# Fitting a minibinder to a bacterial cold-shock protein

The starting design is an 80-residue minibinder that lays its β-sheet against the strands of its target, a bacterial cold-shock protein.

Target sequence: MQGQIKKLNSERGFGFIRMDNGEDVFFHNSSVTDGSFASLREGQQVTFETESSPRGPRARNVRAS

Starting design: GSYTLEEIKEAVKELLEEAVENGEEPYELVTLVDLGDSYYVVLNGYPGVSFKLSKEEAKEMRELAKELNKKYPDYKIGFQ

Predicted starting complex, target first:
């Protein structure tokens, strides 16, 4: 799946990806696998996979594309 | 499942009250996130837990956050 990083909170280590369909998906810094969370920027194009959670979907395997 | 706004408000209150009771070092336990057309509550103490809010629900959460920030000034709810 692809999207752009819409929001980053580097202090708390999370972000939101905006997908082409207009939906957002949450990710934690531990979900970044290629490079580091610190290298990501708002507006960055990323690829990722979604996983279900009790509190809604989240992204895993997040990487710059 | 979905969560009601009241359940989300109670979860936020419980997190702050527990942190105060346990004497935890102050930090941003909860972040309110405004993406312009979508709104979220992020629980920073739990890995990756977030709740989506409507615009009206976000308004109510901001009012609650202002009240809680006054009551517990060392454990502020952050805004982003």
């Amino acid at each position: 799946m692809q999207g752009q990083i819409k929001k980053l909170n580097s202090e708390r280590g999370f972000g939101f990806i905006r997908m082409d369909n207009g939906e957002d998906v949450f990710f934690h810094n531990s979900s970044v696998t290629d490079g580091s969370f610190a290298s990501l920027r708002e507006g960055q194009q990323v690829t990722f996979e979604t996983e279900s959670s009790p509190r809604g979907p989240r992204a895993r395997n997040v990487r710059a594309s | 499942g979905s969560y009601t706004l009241e359940e989300i408000k109670e979860a936020v209150k419980e997190l702050l009250e527990e942190a105060v009771e346990n004497g935890e070092e102050p930090y941003e336990l909860v972040t309110l996130v405004d993406l312009g057309d979508s709104y979220y509550v992020v629980l920073n103490g739990y890995p990756g837990v977030s709740f989506k809010l409507s615009k009206e629900e976000a308004k109510e959460m901001r009012e609650l956050a202002k009240e809680l920030n006054k009551k517990y000034p060392d454990y502020k709810i952050g805004f982003q």

At the centre, binder residues T31, V33, Y40, V42 and S50 cover an aromatic patch formed by target F14, F16 and F26. On one side, a binder loop carrying L35, D37 and S38 meets the charged target residues K6, K7, R18 and D24. Elsewhere on the rim, the binder reaches target N9, R12 and R55.

Each step makes one or more replacements in the incumbent, the best design so far. However plausible they look, all structures and binding effects here are computed predictions, not measurements.

## The binder's first strand and flanking loops

The first step is L35G. With the incumbent as the baseline, it greatly lowers predicted affinity for the target. Binder L35 lies against target F16 and D24 and the lysines K6 and K7, whose long side chains offer nonpolar surface despite their charge. The variant cannot be placed reliably on the target. Glycine probably both empties this space and loosens the loop.

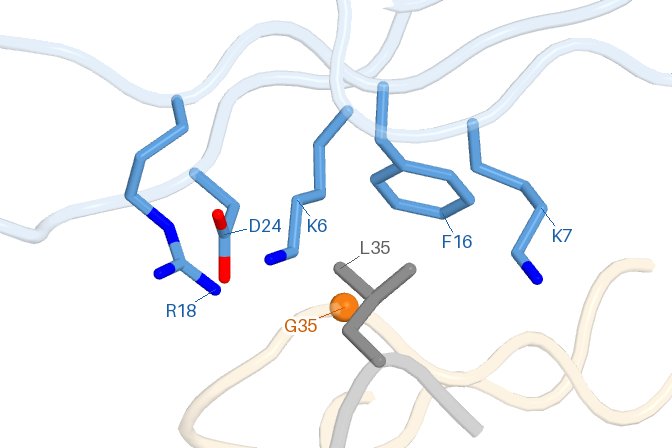
L35G, overlaid on the earlier pose, with the old residue in gray, the new one in orange and target K6, K7, F16, R18 and D24 in blue. Dashes in these pictures mark polar contacts in a single prediction; the description keeps to bonds found in a majority of the models.

Next comes L35H. Of the incumbent and this variant, the better predicted binder is the incumbent. Again, no dependable binding arrangement emerges. Histidine has bulk, but its flat, polar ring seems a poor substitute for leucine beside target F16. Together, the two steps suggest that this spot needs both volume and hydrophobic character.

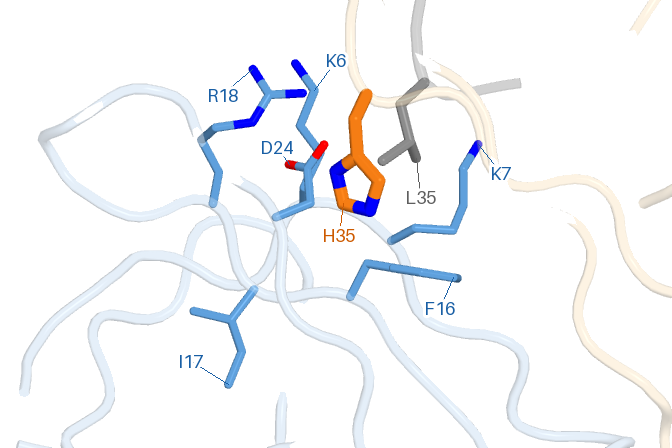
L35H, overlaid on the earlier pose, near target K6, K7, F16 and D24.

Following V33A, predicted affinity stays at about the incumbent's level. Binder V33, on the first strand, rests against target K7, F14 and F16, whereas alanine only grazes F16. The contacts do not explain why losing this packing costs so little. With no gain from the replacement, valine stays.

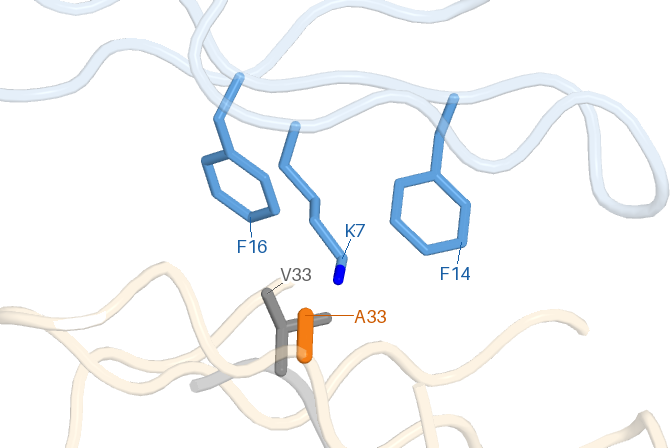
V33A facing target K7, F14 and F16.

Versus the incumbent, Y27M is predicted to bind better, and it is carried forward. Tyrosine and methionine at this loop position both merely brush target R12. The differences appear elsewhere: the backbone of binder E28 gains a hydrogen bond to target R12, and binder Y3 settles against target R55. The benefit may be indirect, with flexible methionine letting the loop adjust.

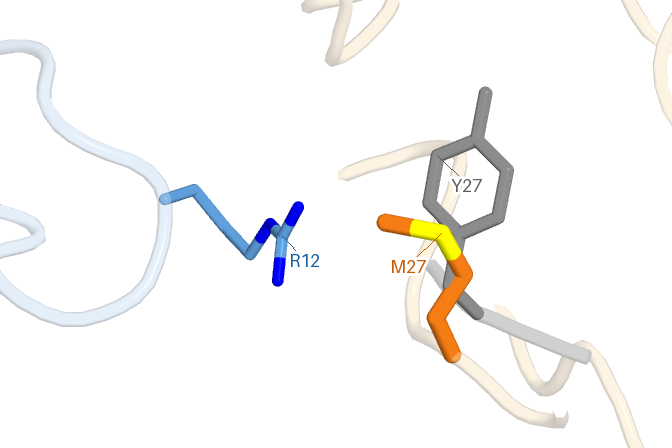
Y27M near target R12.

The next step combines Y3M, T31V and D37E. Predicted affinity after these replacements is sharply reduced. In the incumbent, binder Y3 touches target R55, binder T31 touches target F14, and binder D37 forms a salt bridge with target R18. The variant has no trustworthy pose to compare, and this step alone cannot divide the loss among its replacements.

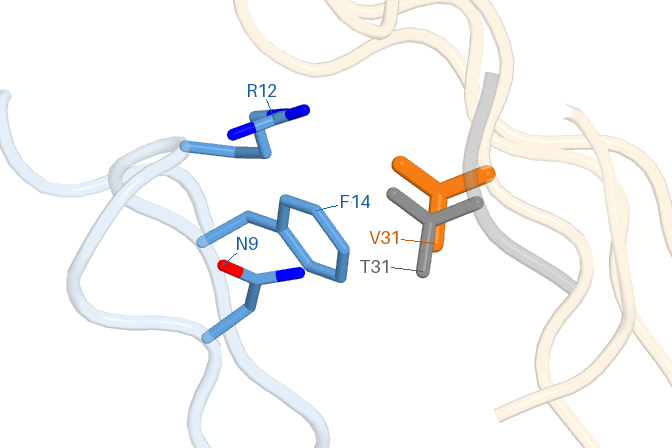
T31V within the combined variant, with target N9, R12 and F14.

Once T31V is made alone, the modelled interaction is weakened, though less than with the combination. Valine meets target F14 as threonine does, while binder S50 gains contact with target F16 and binder Y3 leaves target R55. Since valine and threonine have nearly the same shape, the hydroxyl may suit this position near polar target N9 and R12. Threonine stays.

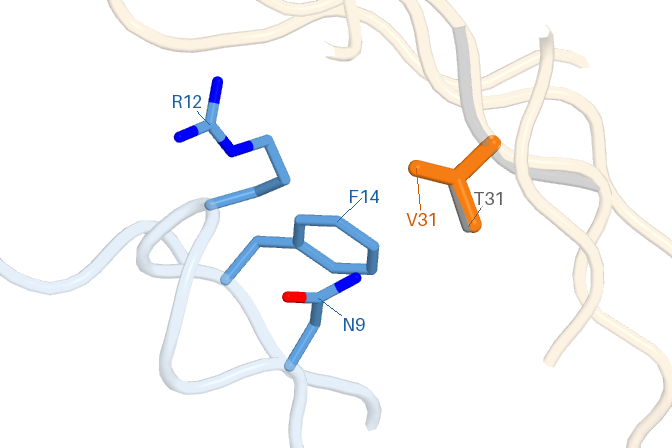
T31V alone, with target N9, R12 and F14.

## Around target D24 and F16

Taking the incumbent as the baseline, S38H lowers predicted affinity. Histidine keeps the hydrogen bond that the binder's loop serine makes to target D24 and adds contact with target E23. However, binder Y40 loses its own hydrogen bond to D24, and binder D37 comes close to that like-charged residue. The larger side chain may crowd the loop.

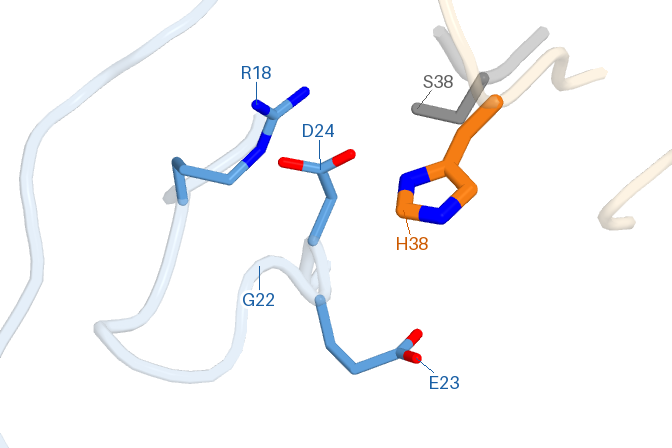
S38H among target R18, G22, E23 and D24.

Between the incumbent and the Y40F variant, the better predicted binder is the variant, which becomes the new incumbent. On the binder's second strand, phenylalanine keeps tyrosine's packing against target F16 and D24 but gives up the hydrogen bond to D24. That bond may not repay the cost of taking the hydroxyl out of water. The gain comes even though binder D37 approaches target D24 and binder Y3 leaves target R55, so these changes alone are weak explanations for the earlier losses.

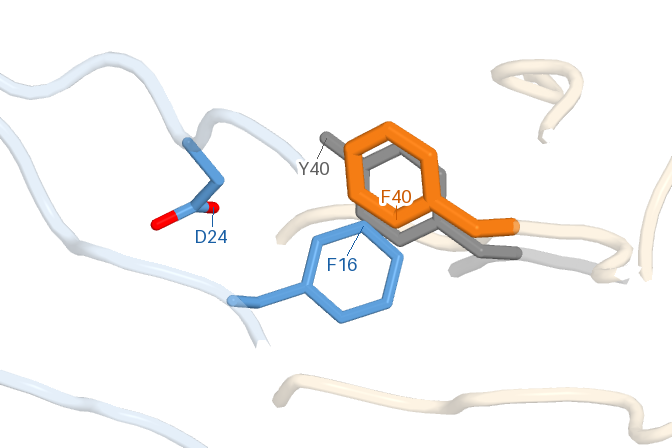
Y40F against target F16 and D24.

Following S38E, predicted affinity falls far below the incumbent's. Glutamate touches target E23 and D24 and hydrogen-bonds to the D24 backbone, but it also puts a negative charge beside that aspartate. Repulsion probably outweighs the added contact. Both replacements at this position suggest that serine fits by being a small, neutral hydrogen-bond donor.

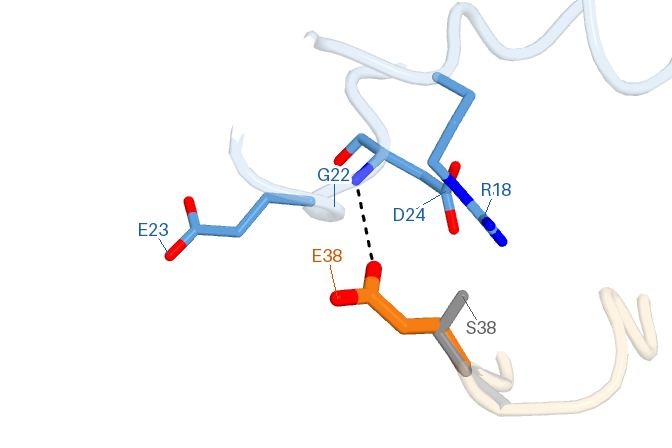
S38E among target R18, G22, E23 and D24.

Versus the incumbent, F40V is predicted to bind far worse. Valine still reaches target F16 but no longer D24, and the binder shifts. Binder S38 loses its hydrogen bond to target D24, binder V42 leaves target F26, and binder Q80 leaves target K7. The ring appears to help seat the whole sheet, so shrinking it has distant effects.

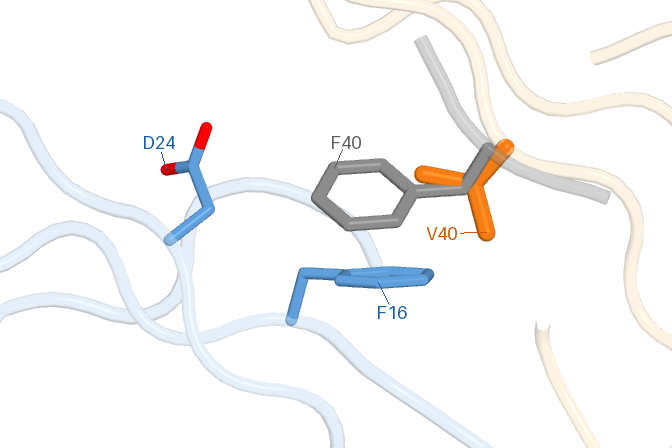
F40V with target F16 and D24.

## Across the binder's sheet

Predicted affinity after D34T is greatly reduced. Binder D34, on the first strand, only skims target K7, yet the variant has no reliable placement. Attraction between aspartate and lysine could matter, as could the shape of the adjoining loop, but the direct contacts do not account for so large a loss.

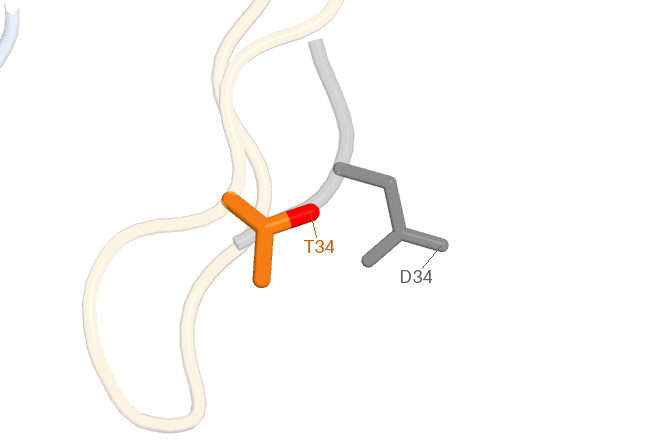
D34T, overlaid on the earlier pose, with no target residue close enough to draw.

Once E28Q, S38H and V42I are made together, the modelled interaction is severely undermined. In the incumbent, binder E28 lightly touches target N9 and R12, binder S38 bonds to target D24, and binder V42 nestles among target F14, F16 and F26. The variant's position is too uncertain to show what replaces these contacts. S38H is unfavorable in an earlier design, but the other replacements are never tested separately.

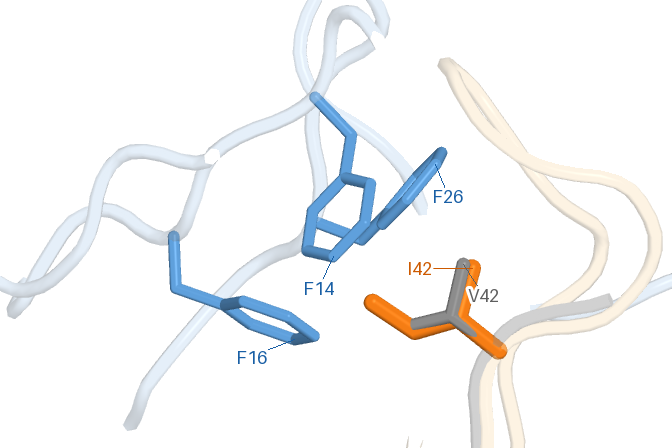
V42I from the combined variant, overlaid on the earlier pose, with target F14, F16 and F26.

With the incumbent as the baseline, Q80T lowers predicted affinity. Binder Q80, on the fourth strand, lies along target K7 and N9 and hydrogen-bonds to N9 and the backbone of target L8. Threonine scarcely reaches K7 or N9, and binder V33 also loses contact with K7. Glutamine's length probably matters because it carries the amide out to its partners.

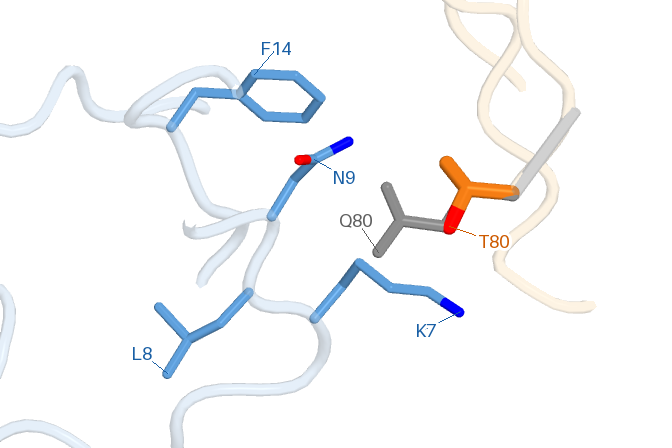
Q80T beside target K7, L8, N9 and F14.

Of the incumbent and the F40L variant, the better predicted binder is the incumbent, by a wide margin. The binder adopts a different pose, in which leucine has no consistent contact to replace phenylalanine's packing with target F16 and D24. As with valine, hydrophobicity alone seems insufficient. The series points to an aromatic ring, preferably without a hydroxyl.

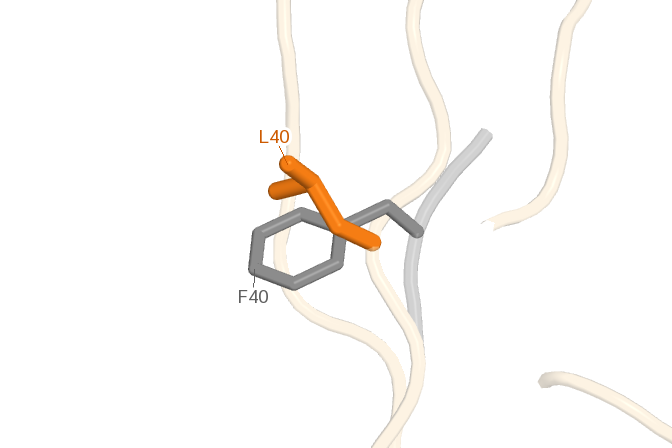
F40L, with the old binder overlaid on the new pose and no target residue close enough to draw.

## The rim, from target R12 to H28 and R55

Following N44H, predicted affinity decreases relative to the incumbent. The binder's loop asparagine rests against target R12. Histidine keeps that contact and adds target F14, while binder P47 gains contact with target R58. These additions do not explain the decline, and they show that touching more of the target need not improve a design.

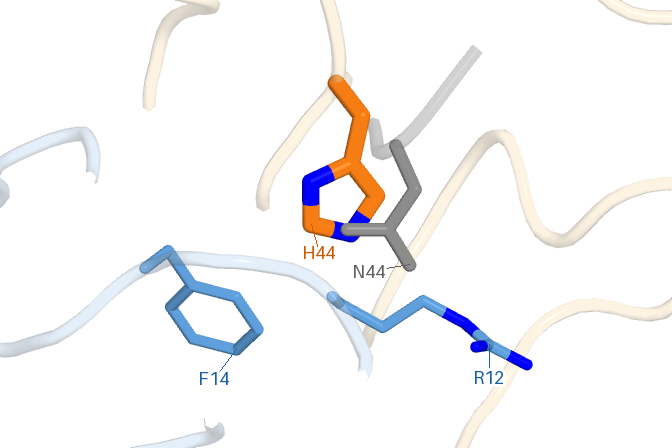
N44H beside target R12 and F14.

Versus the incumbent, a variant combining Y46E, P47S and S50A is predicted to bind far better, and all three replacements are carried forward. Beforehand, binder Y46 grazes target R55 and binder P47 leans on target H28. Afterwards, the backbones of binder E46 and S47 hydrogen-bond to target H28 and R58, respectively. On the third strand, binder A50 keeps serine's contact with target F26.

Binder Y3 and F51 also gain packing with target P54, and Y3 forms a backbone hydrogen bond to target R55, although binder V33 leaves target K7 and binder V49 leaves R55. Removing proline may free the loop to present its backbone, and alanine may suit the aromatic surface, but no single replacement can be given the credit.

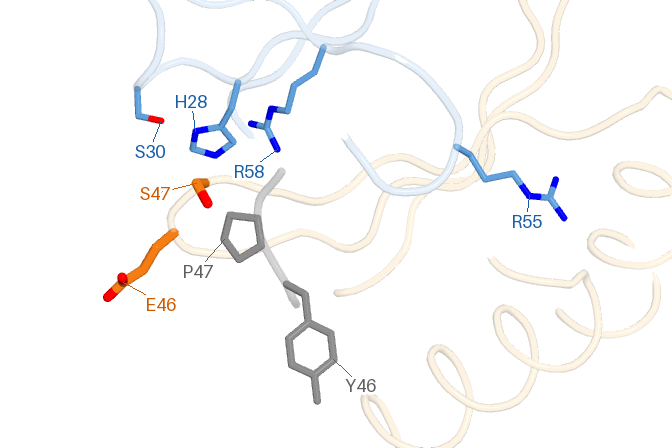
Y46E and P47S with target H28, S30, R55 and R58.

Predicted affinity after F51I is much reduced. Binder F51, on the third strand, lies against target P54 and R55, whereas isoleucine finds no lasting contact. Binder Y3 loses its packing with P54 and its backbone bond to R55, and binder N44 leaves target R12. New packing elsewhere, against target R55 and F16, does not compensate. Aromatic faces pair well with proline rings and arginine side chains, which probably favors phenylalanine here.

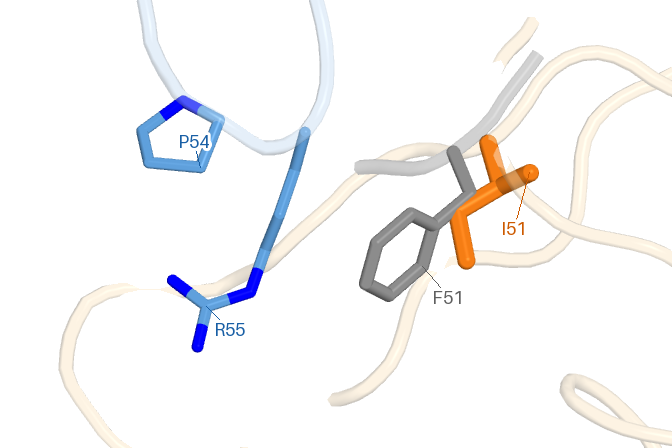
F51I near target P54 and R55.

Once L5F, A50L and L53V are made, the modelled interaction is strongly undermined. Binder L5, in the first helix, and binder L53, in a loop, each lose a faint contact with target R55. Binder L50 reaches target F16 as well as F26, but binder V42 leaves F26. Binder Y3 trades its backbone bond to R55 for another hydrogen bond and leaves target P54. Leucine may overfill the centre, though the accompanying replacements could equally be responsible.

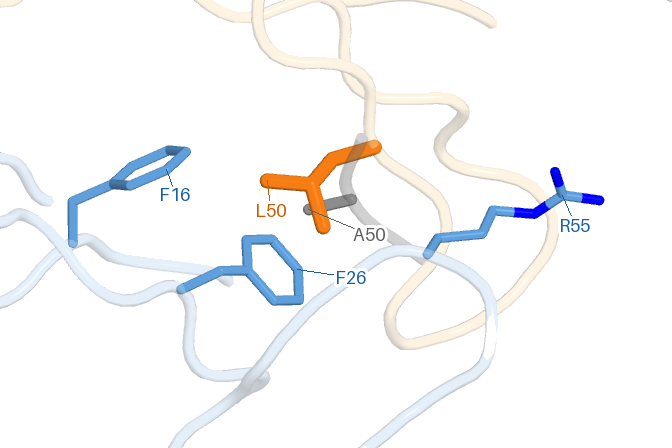
A50L from the combined variant, with target F16, F26 and R55.

## The interface as a whole

The best design overall carries Y27M, Y40F, Y46E, P47S and S50A. It is predicted to bind far better than the starting design, and its interface is modelled with confidence.

Final design: GSYTLEEIKEAVKELLEEAVENGEEPMELVTLVDLGDSYFVVLNGESGVAFKLSKEEAKEMRELAKELNKKYPDYKIGFQ

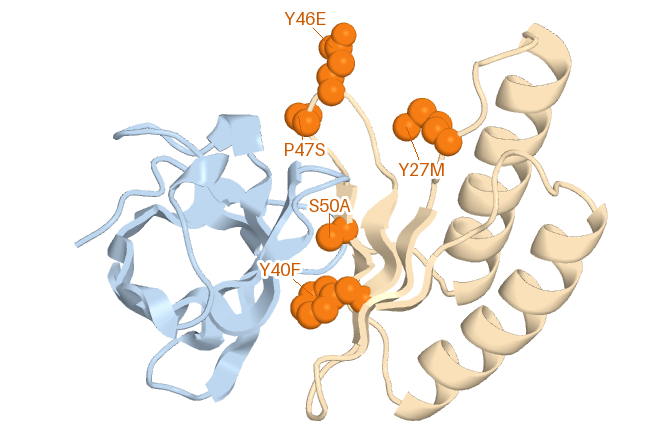
The final complex, with the target in pale blue, the binder in pale orange and side chains that differ from the start as orange spheres.

The predictions favor a binder that covers target F14, F16 and F26 with closely fitting, mostly nonpolar side chains. The clearest preferences are leucine at binder position 35 and phenylalanine at 40. Binder V42 and A50 complete the patch, though neither is tested alone, and position 33 tolerates alanine.

Around that centre, the predictions favor binder F51 against target P54 and R55, a small neutral donor at binder position 38 for target D24, and a long amide at binder position 80 for target L8 and N9. They also favor binder M27, T31, D34 and N44, for less evident reasons, and a loop at positions 45 to 48 whose backbone can bond to target H28 and R58.

The binder changes to avoid are glycine or a polar ring at 35, aliphatic substitutes for the rings at 40 and 51, a shorter side chain at 80, and extra bulk or negative charge at 38, next to the target's acidic E23 and D24.